Side-chain substitutions in a minibinder directed against a Nocardioides response regulator

The target, a response regulator from Nocardioides sp. or possibly one domain of it, has the sequence: MTPASTPLRFLVVDDDEDMREVLVRVVERMGHAVDQASDGAKAVEALARRSYDVMLLDLSMPRMTGEDVLRWLRRHPQSAAGVRVIVVSAWAESRVNALTALGVDAVLPKPLLAEQLRELLEGRARSESA

The starting design, a 73-residue minibinder, has the sequence: MSEKERVERLLRRFGLDELLEELRREEGIDERLFQNMLWFIAAARRLERDPGSPEAQREFARALAALKRALEQ

This is the structural model for those sequences.
């Protein structure tokens, strides 16, 4: 079957504990490892200390926003190497072009279901995205 | 108040009685429906903490709509 059976390591970044827990469940249901960051500062700290395959990033965080994390990654290519950045947003449809211009690898909607994430990671195009 | 009671109160408040019946069934709840329920609960709790936030309002509106669509399956 697909390489999706190979465990990946995720970093989930969201300042809201409840939202973050739901995203963690989505990742764990897919059989992947997950670390959490409750704000942008903790996210950049994690990125500096460990290699991740995927970062699920919320943009609406106080003080250090998701865009600040993206700017940090652009300035730290060692930490950015190999990380697929996926923004998860309730505003996904209106923000995809701007976020793609910022180098985000994908934008997925909130609410996010495990099958949507699986389809993206397996490389199969969503019927509307290709 | 138990977490279960809190969840049930939220579901009733927003007219999601059909989901309450699904939760009571012994065969368990459909995984897609359960995921949408979790998103709705998280969004509702965030909105309660910050009702003026455009982000919280958008998240809640989307989560409620997605849950209602899942109930119509």

The target site combines a hydrophobic patch (M19, V22, L23, P111, L112 and L113) with charged residues, including D16, D18, R25, R29 and K110, and a loop bearing A90 and W91. The starting binder meets it with helix 3, which carries residues 31 to 49 of the interface, and helix 4, which contributes E55, R58, E59 and R62. All structures and outcomes here are computed, and none has been checked by experiment. Each candidate is compared with the baseline, the best design up to that point.

1. W39M is predicted to diminish binding. The binder's W39, in helix 3, lies against target M19, V22, L23, K110, P111 and L112, and hydrogen-bonds to the L112 backbone. Methionine retains only M19, V22 and P111. It has neither the breadth of the indole ring nor its NH donor, which probably explains the decline. Tryptophan stays.

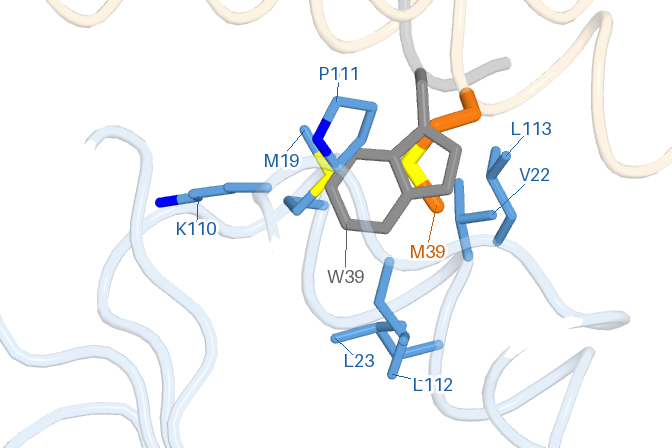
W39M beside target M19, V22, L23 and K110 to L113, with the old side chain in gray, the new one in orange and target residues in blue. The close-ups each come from a single predicted structure, whose polar contacts are dashed; a bond that most other predictions lack is treated as absent in the text.

2. A42L is predicted to destabilize the complex severely. The binder's A42, about a turn beyond W39, rests against target D18 and M19. With leucine there, no reliable binding mode emerges. A plausible inference is that the helix runs too close to the target here to admit a larger side chain.

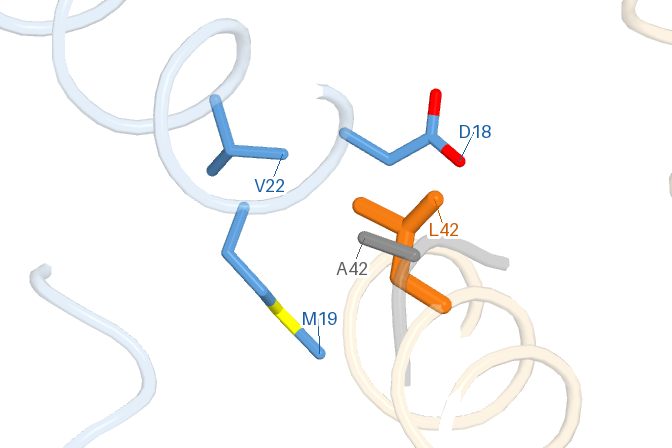
A42L with target D18, M19 and V22.

3. A43R is far inferior by the score. The original alanine in helix 3 only grazes target M19, and the arginine variant cannot be placed with confidence. A long, positive side chain may fit poorly near M19 and the target's K110, but there are no modelled contacts to confirm this.

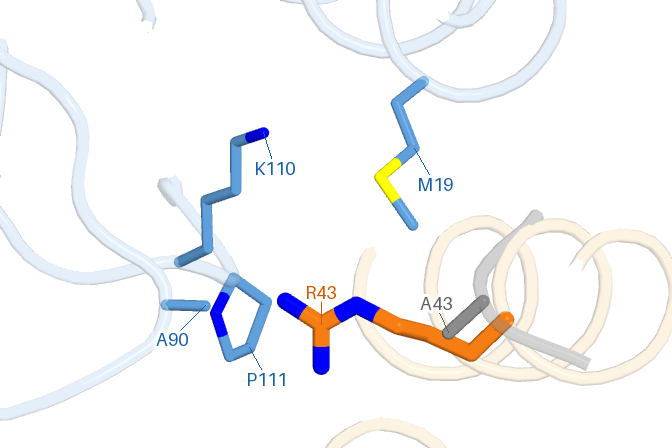
A43R with target M19, A90, K110 and P111.

4. F34M/L38A/R49H, all in helix 3, is predicted to diminish binding sharply. In the baseline, F34 lies against target R25, L38 covers V22 and R25, and R49 forms salt bridges with D16 and D18. The candidate trims hydrophobic surface and replaces a dependable positive charge with a mostly neutral histidine. Its placement is uncertain, and the loss cannot be assigned to any one substitution.

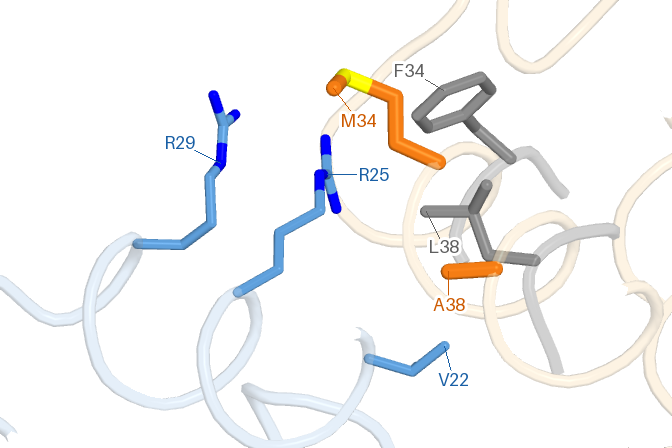
L38A and F34M with target V22, R25 and R29, the variant overlaid on the earlier design's pose.

5. E31M/E59R/A63E is predicted to be highly damaging. The binder's E31, in helix 3, pairs with target R25 and R29, whereas methionine offers only packing against R29, M30 and A114. In helix 4, E59 contacts target M19 and pairs with K110, while arginine merely brushes D16 and M19. Position 63 scarcely reaches target P111 in either form. The binder shifts on the site, and the loss of complementary charge at both 31 and 59 is a likely cause.

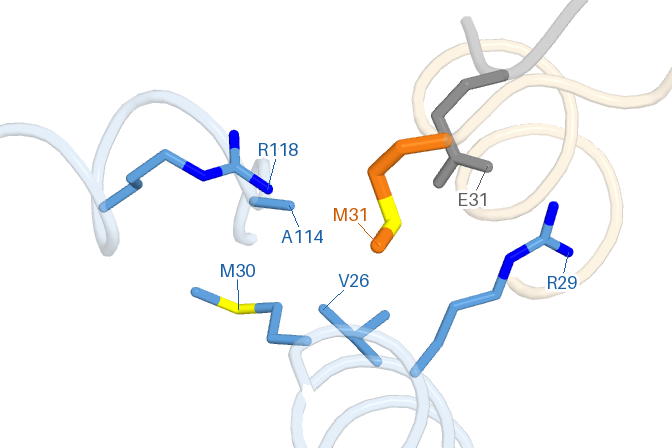
E31M with target V26, R29, M30, A114 and R118, the old binder overlaid on the new pose.

6. E3D is predicted to boost binding. The binder's E3, in helix 1, has no lasting contact with the target, but the shorter aspartate forms a salt bridge with target R25. Elsewhere, binder F34 gains target R29 and A42 gains V22, while L38 loses V22 and R46 loses its pairing with D15. The new salt bridge may account for the benefit, although the interface adjusts more widely. This candidate becomes the baseline.

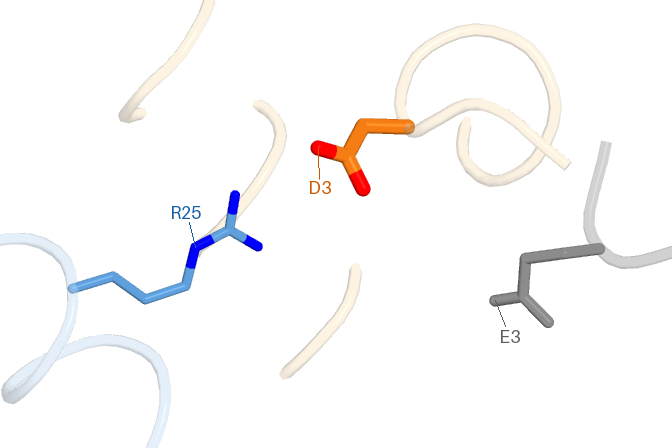
E3D with target R25, the old binder overlaid on the new pose.

7. F34W is inferior by the score. The binder's phenylalanine now rests against target R29, and tryptophan makes no persistent contact in its place. The larger ring apparently cannot take up the same position along the arginine side chain, so F34 is retained.

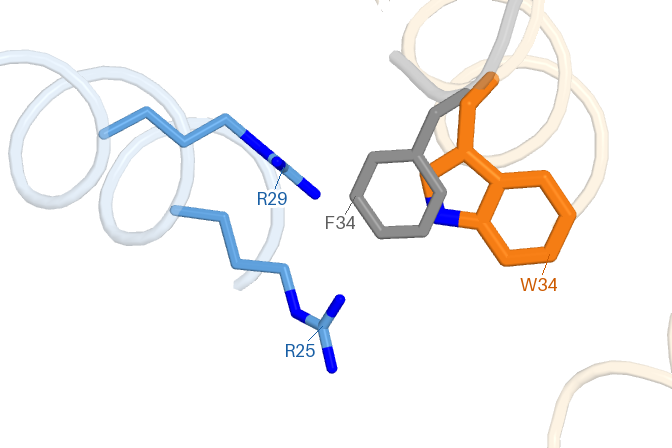
F34W with target R25 and R29.

8. A42Y/R49K/E55Q is predicted to destabilize the complex greatly, and no dependable pose is found. In the baseline, A42 sits against target D18 and V22, R49 pairs with D16 and D18, and E55 in helix 4 hydrogen-bonds to W91 while lying near the like-charged D58. Lysine preserves the charge at 49, and glutamine should ease the repulsion at 55. Given the result for A42L, the bulky tyrosine is the main suspect, though it is not tested alone.

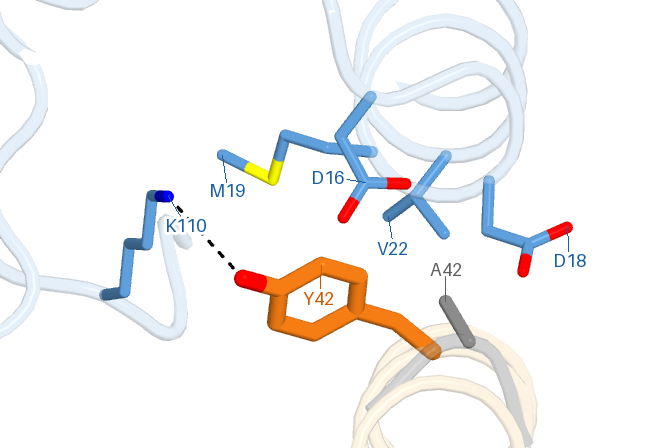
A42Y with target D16, D18, M19, V22 and K110.

9. For A42E, the prediction is a steep fall in binding. Alanine's close fit against target D18 and V22 gives way to a complex with no trustworthy arrangement. Glutamate would bring negative charge next to D18, but uncharged leucine also fares very poorly, so limited space is the simpler common explanation.

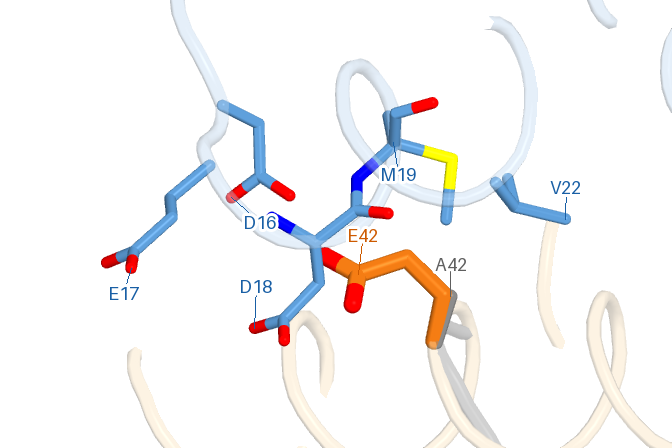
A42E with target D16, E17, D18, M19 and V22, the variant overlaid on the earlier design's pose.

10. Q35K/R46F/E59W is predicted to be severely damaging. The binder's Q35, in helix 3, contacts target L113 and hydrogen-bonds to the A114 backbone, while R46 pairs with target D16 and E59 with K110. Aromatic rings cannot reproduce those salt bridges, and lysine cannot accept a hydrogen bond as glutamine can. The candidate yields no credible pose, leaving the individual effects unresolved.

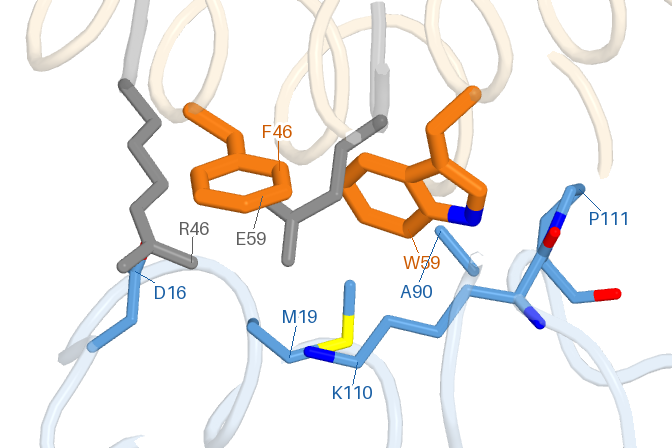
E59W and R46F with target D16, M19, A90, K110 and P111.

11. R6K/Q35E/N36S is predicted to stabilize the complex. The binder's E35 preserves the contact with target L113 and the hydrogen bond to the A114 backbone, and adds packing against V26 and A114. Position 6 in helix 1 remains without steady contact, and position 36 only skims the target before and after. Binder E31 also gains a salt bridge to target R118 while losing that to R29, and L38 regains V22. Position 35 shows the clearest local gain, but the credit belongs to the set, which is carried forward as the baseline.

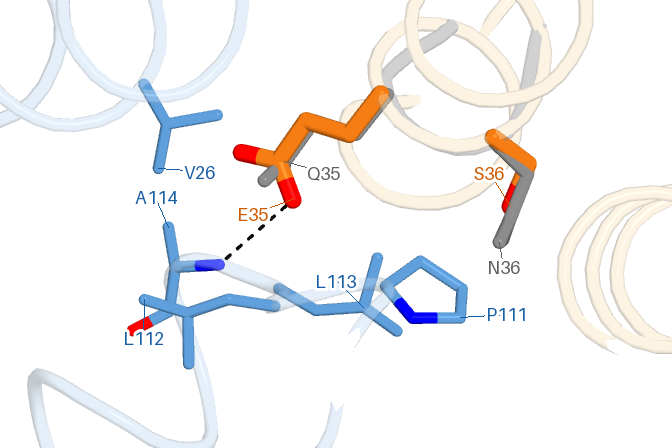
Q35E and N36S with target V26, P111, L112, L113 and A114.

12. D3I/E35A/R58E is predicted to diminish binding. Isoleucine gives up the salt bridge to target R25, and alanine at 35 loses the A114 hydrogen bond and hardly reaches V22 and L113. In helix 4, R58 lies along target A90 and W91, hydrogen-bonds to the A90 backbone and pairs with E93; glutamate keeps only the packing. The binder's R62 takes over both polar interactions, which may cushion the loss.

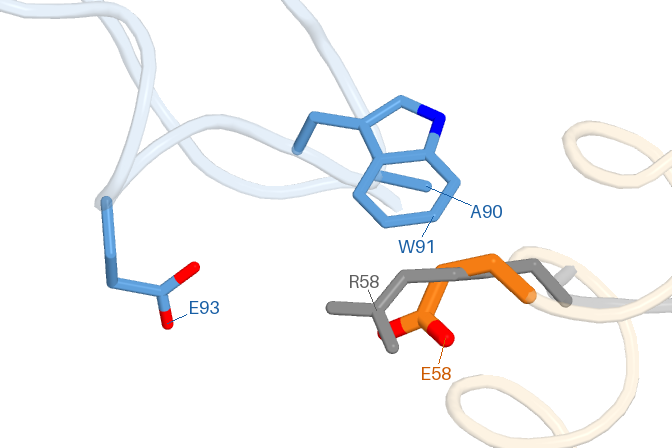
R58E with target A90, W91 and E93.

13. By the score, D3E/R46N/R58M is much inferior. Glutamate at 3 still pairs with target R25 in this model. The binder's R46, however, contacts target D16 and M19 and forms a salt bridge with D16, while the shorter, neutral asparagine scarcely reaches either. Methionine at 58 preserves packing on A90 and W91 without the hydrogen bond or the E93 pairing. Removing both arginines from acidic partners probably contributes to the drop.

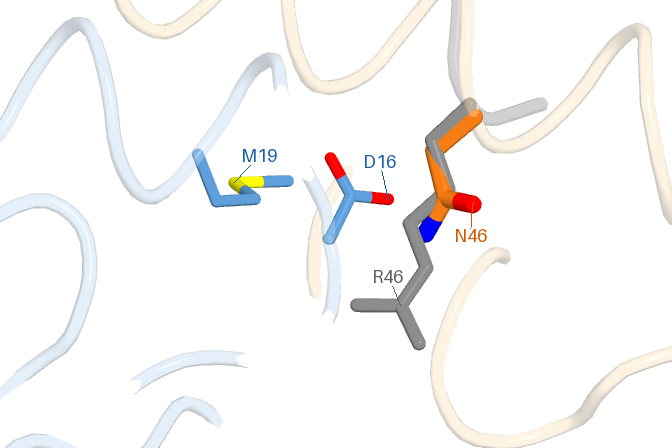
R46N with target D16 and M19.

14. D3E/P54D/R58H is predicted to destabilize the complex substantially. Here the binder's E3 has no stable contact with target R25. Position 54, in helix 4, only grazes target W91 as either residue. Histidine at 58 retains the A90 hydrogen bond and the packing on A90 and W91, but not the salt bridge to E93. The lost charge pairs may matter, although the contacts do not fully explain so large a decline.

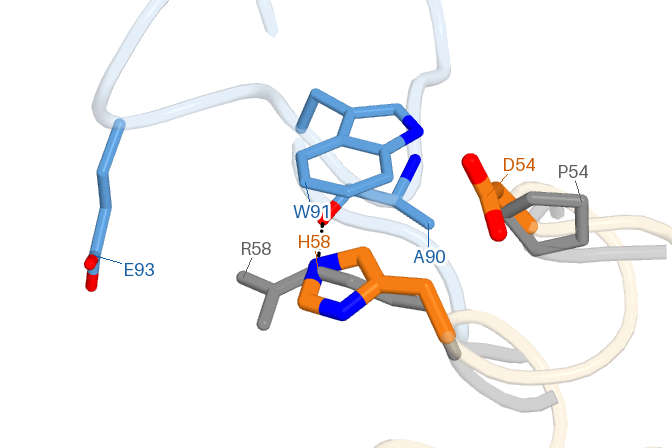
R58H and P54D with target A90, W91 and E93.

15. S2T is predicted to be tolerated, with essentially no change. Neither serine nor threonine engages the target steadily from the binder's N-terminal loop, consistent with a neutral exchange of small hydroxyl side chains. The baseline keeps S2.

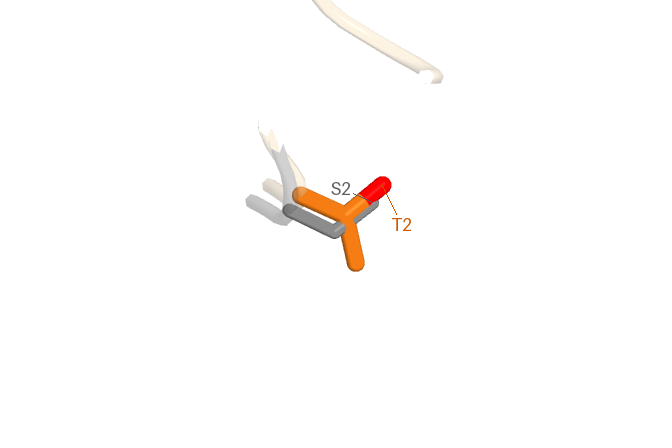
S2T, with no target residue near enough to be drawn.

16. E35T is predicted to be damaging. The binder's glutamate reaches target V26, L113 and A114 and hydrogen-bonds to the A114 backbone, whereas threonine contacts only L113. Both glutamine and glutamate make this bond and neither alanine nor threonine does, which suggests that it needs a longer side chain with a polar tip.

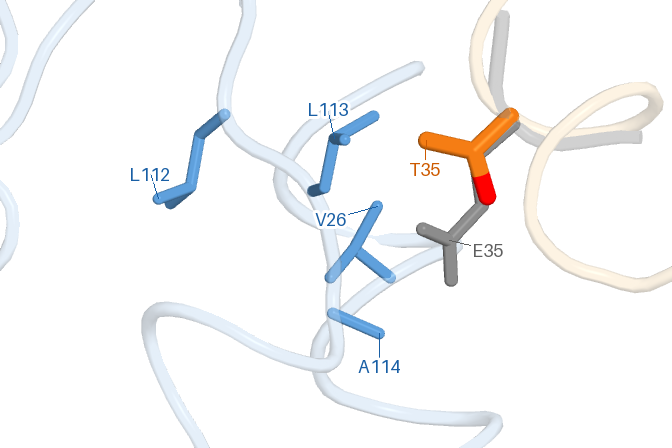
E35T with target V26, L112, L113 and A114.

17. L10E is predicted to destabilize the complex. Position 10, in helix 1, has no sustained target contact in either form. Nevertheless, binder L38 loses target V22 and R25, and E35 loses V26, despite a new salt bridge from binder K6 to target E21. The effect appears indirect: leucine may support the packing of the binder's own helices in a way that a charged residue cannot.

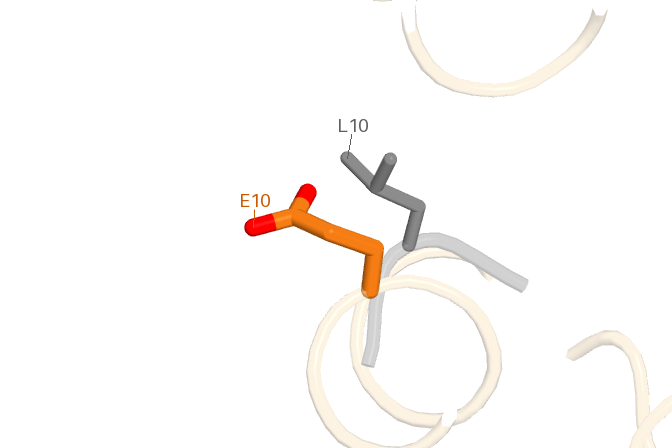
L10E, the old binder overlaid on the new pose, with no target residue near enough to be drawn.

18. D3N is predicted to diminish binding strongly. Asparagine resembles the binder's aspartate in size but lacks its charge, and the salt bridge with target R25 disappears, as does the packing of binder L38 on R25. This points to a role for negative charge at position 3. The lost bridge may not explain the full size of the effect, since the candidate containing D3I also lacks it and declines less.

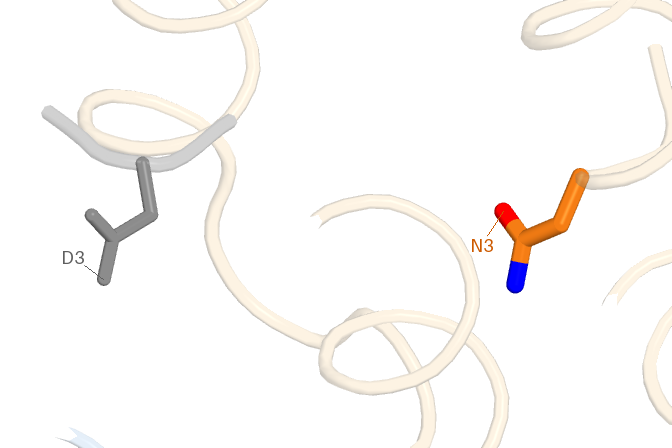
D3N, the old binder overlaid on the new pose, with no target residue near enough to be drawn.

The best design overall is candidate 11, which carries E3D/R6K/Q35E/N36S, is superior to the starting design by the score and has a confidently predicted interface. Its sequence is: MSDKEKVERLLRRFGLDELLEELRREEGIDERLFESMLWFIAAARRLERDPGSPEAQREFARALAALKRALEQ

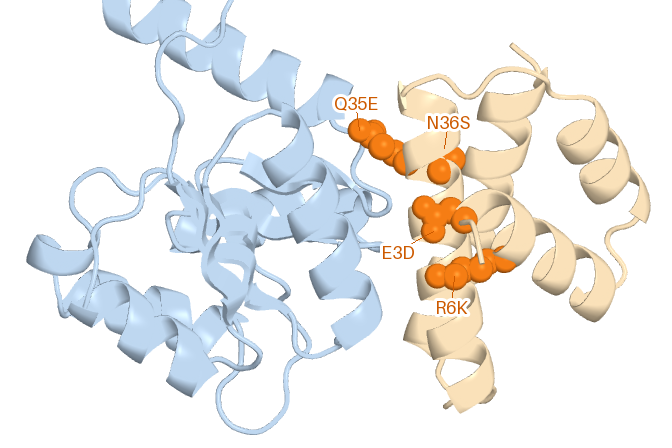
The whole final complex, with the target in pale blue, the binder in pale orange and the side chains that differ from the start as orange spheres.

For this target, the predictions favor an interface built around the binder's helix 3. Tryptophan at 39 covers the hydrophobic patch and bonds to the target's L112 backbone, while alanine at 42 allows a close approach to D18 and M19. Phenylalanine at 34 suits target R29, and glutamate at 35 reaches V26, L113 and the A114 backbone. Leucine at 38 covers V22 and R25, although it is never varied alone.

Around this core, the predictions favor complementary charges. The best-supported is aspartate at binder position 3, facing target R25. The modelled interface also pairs binder E31 with target R118, R32 with E115, E59 with K110, R58 with E93, and R45, R46 and R49 with the acidic D16/D18 region, while R62 bonds to the K110 backbone. These pairings rest on combined substitutions or on the structure alone and are less certain. The predictions argue against a larger side chain at 42, arginine at 43, methionine at 39, tryptophan at 34, a short side chain at 35, a neutral residue at 3, and glutamate in place of L10, even though that leucine makes no steady contact with the target.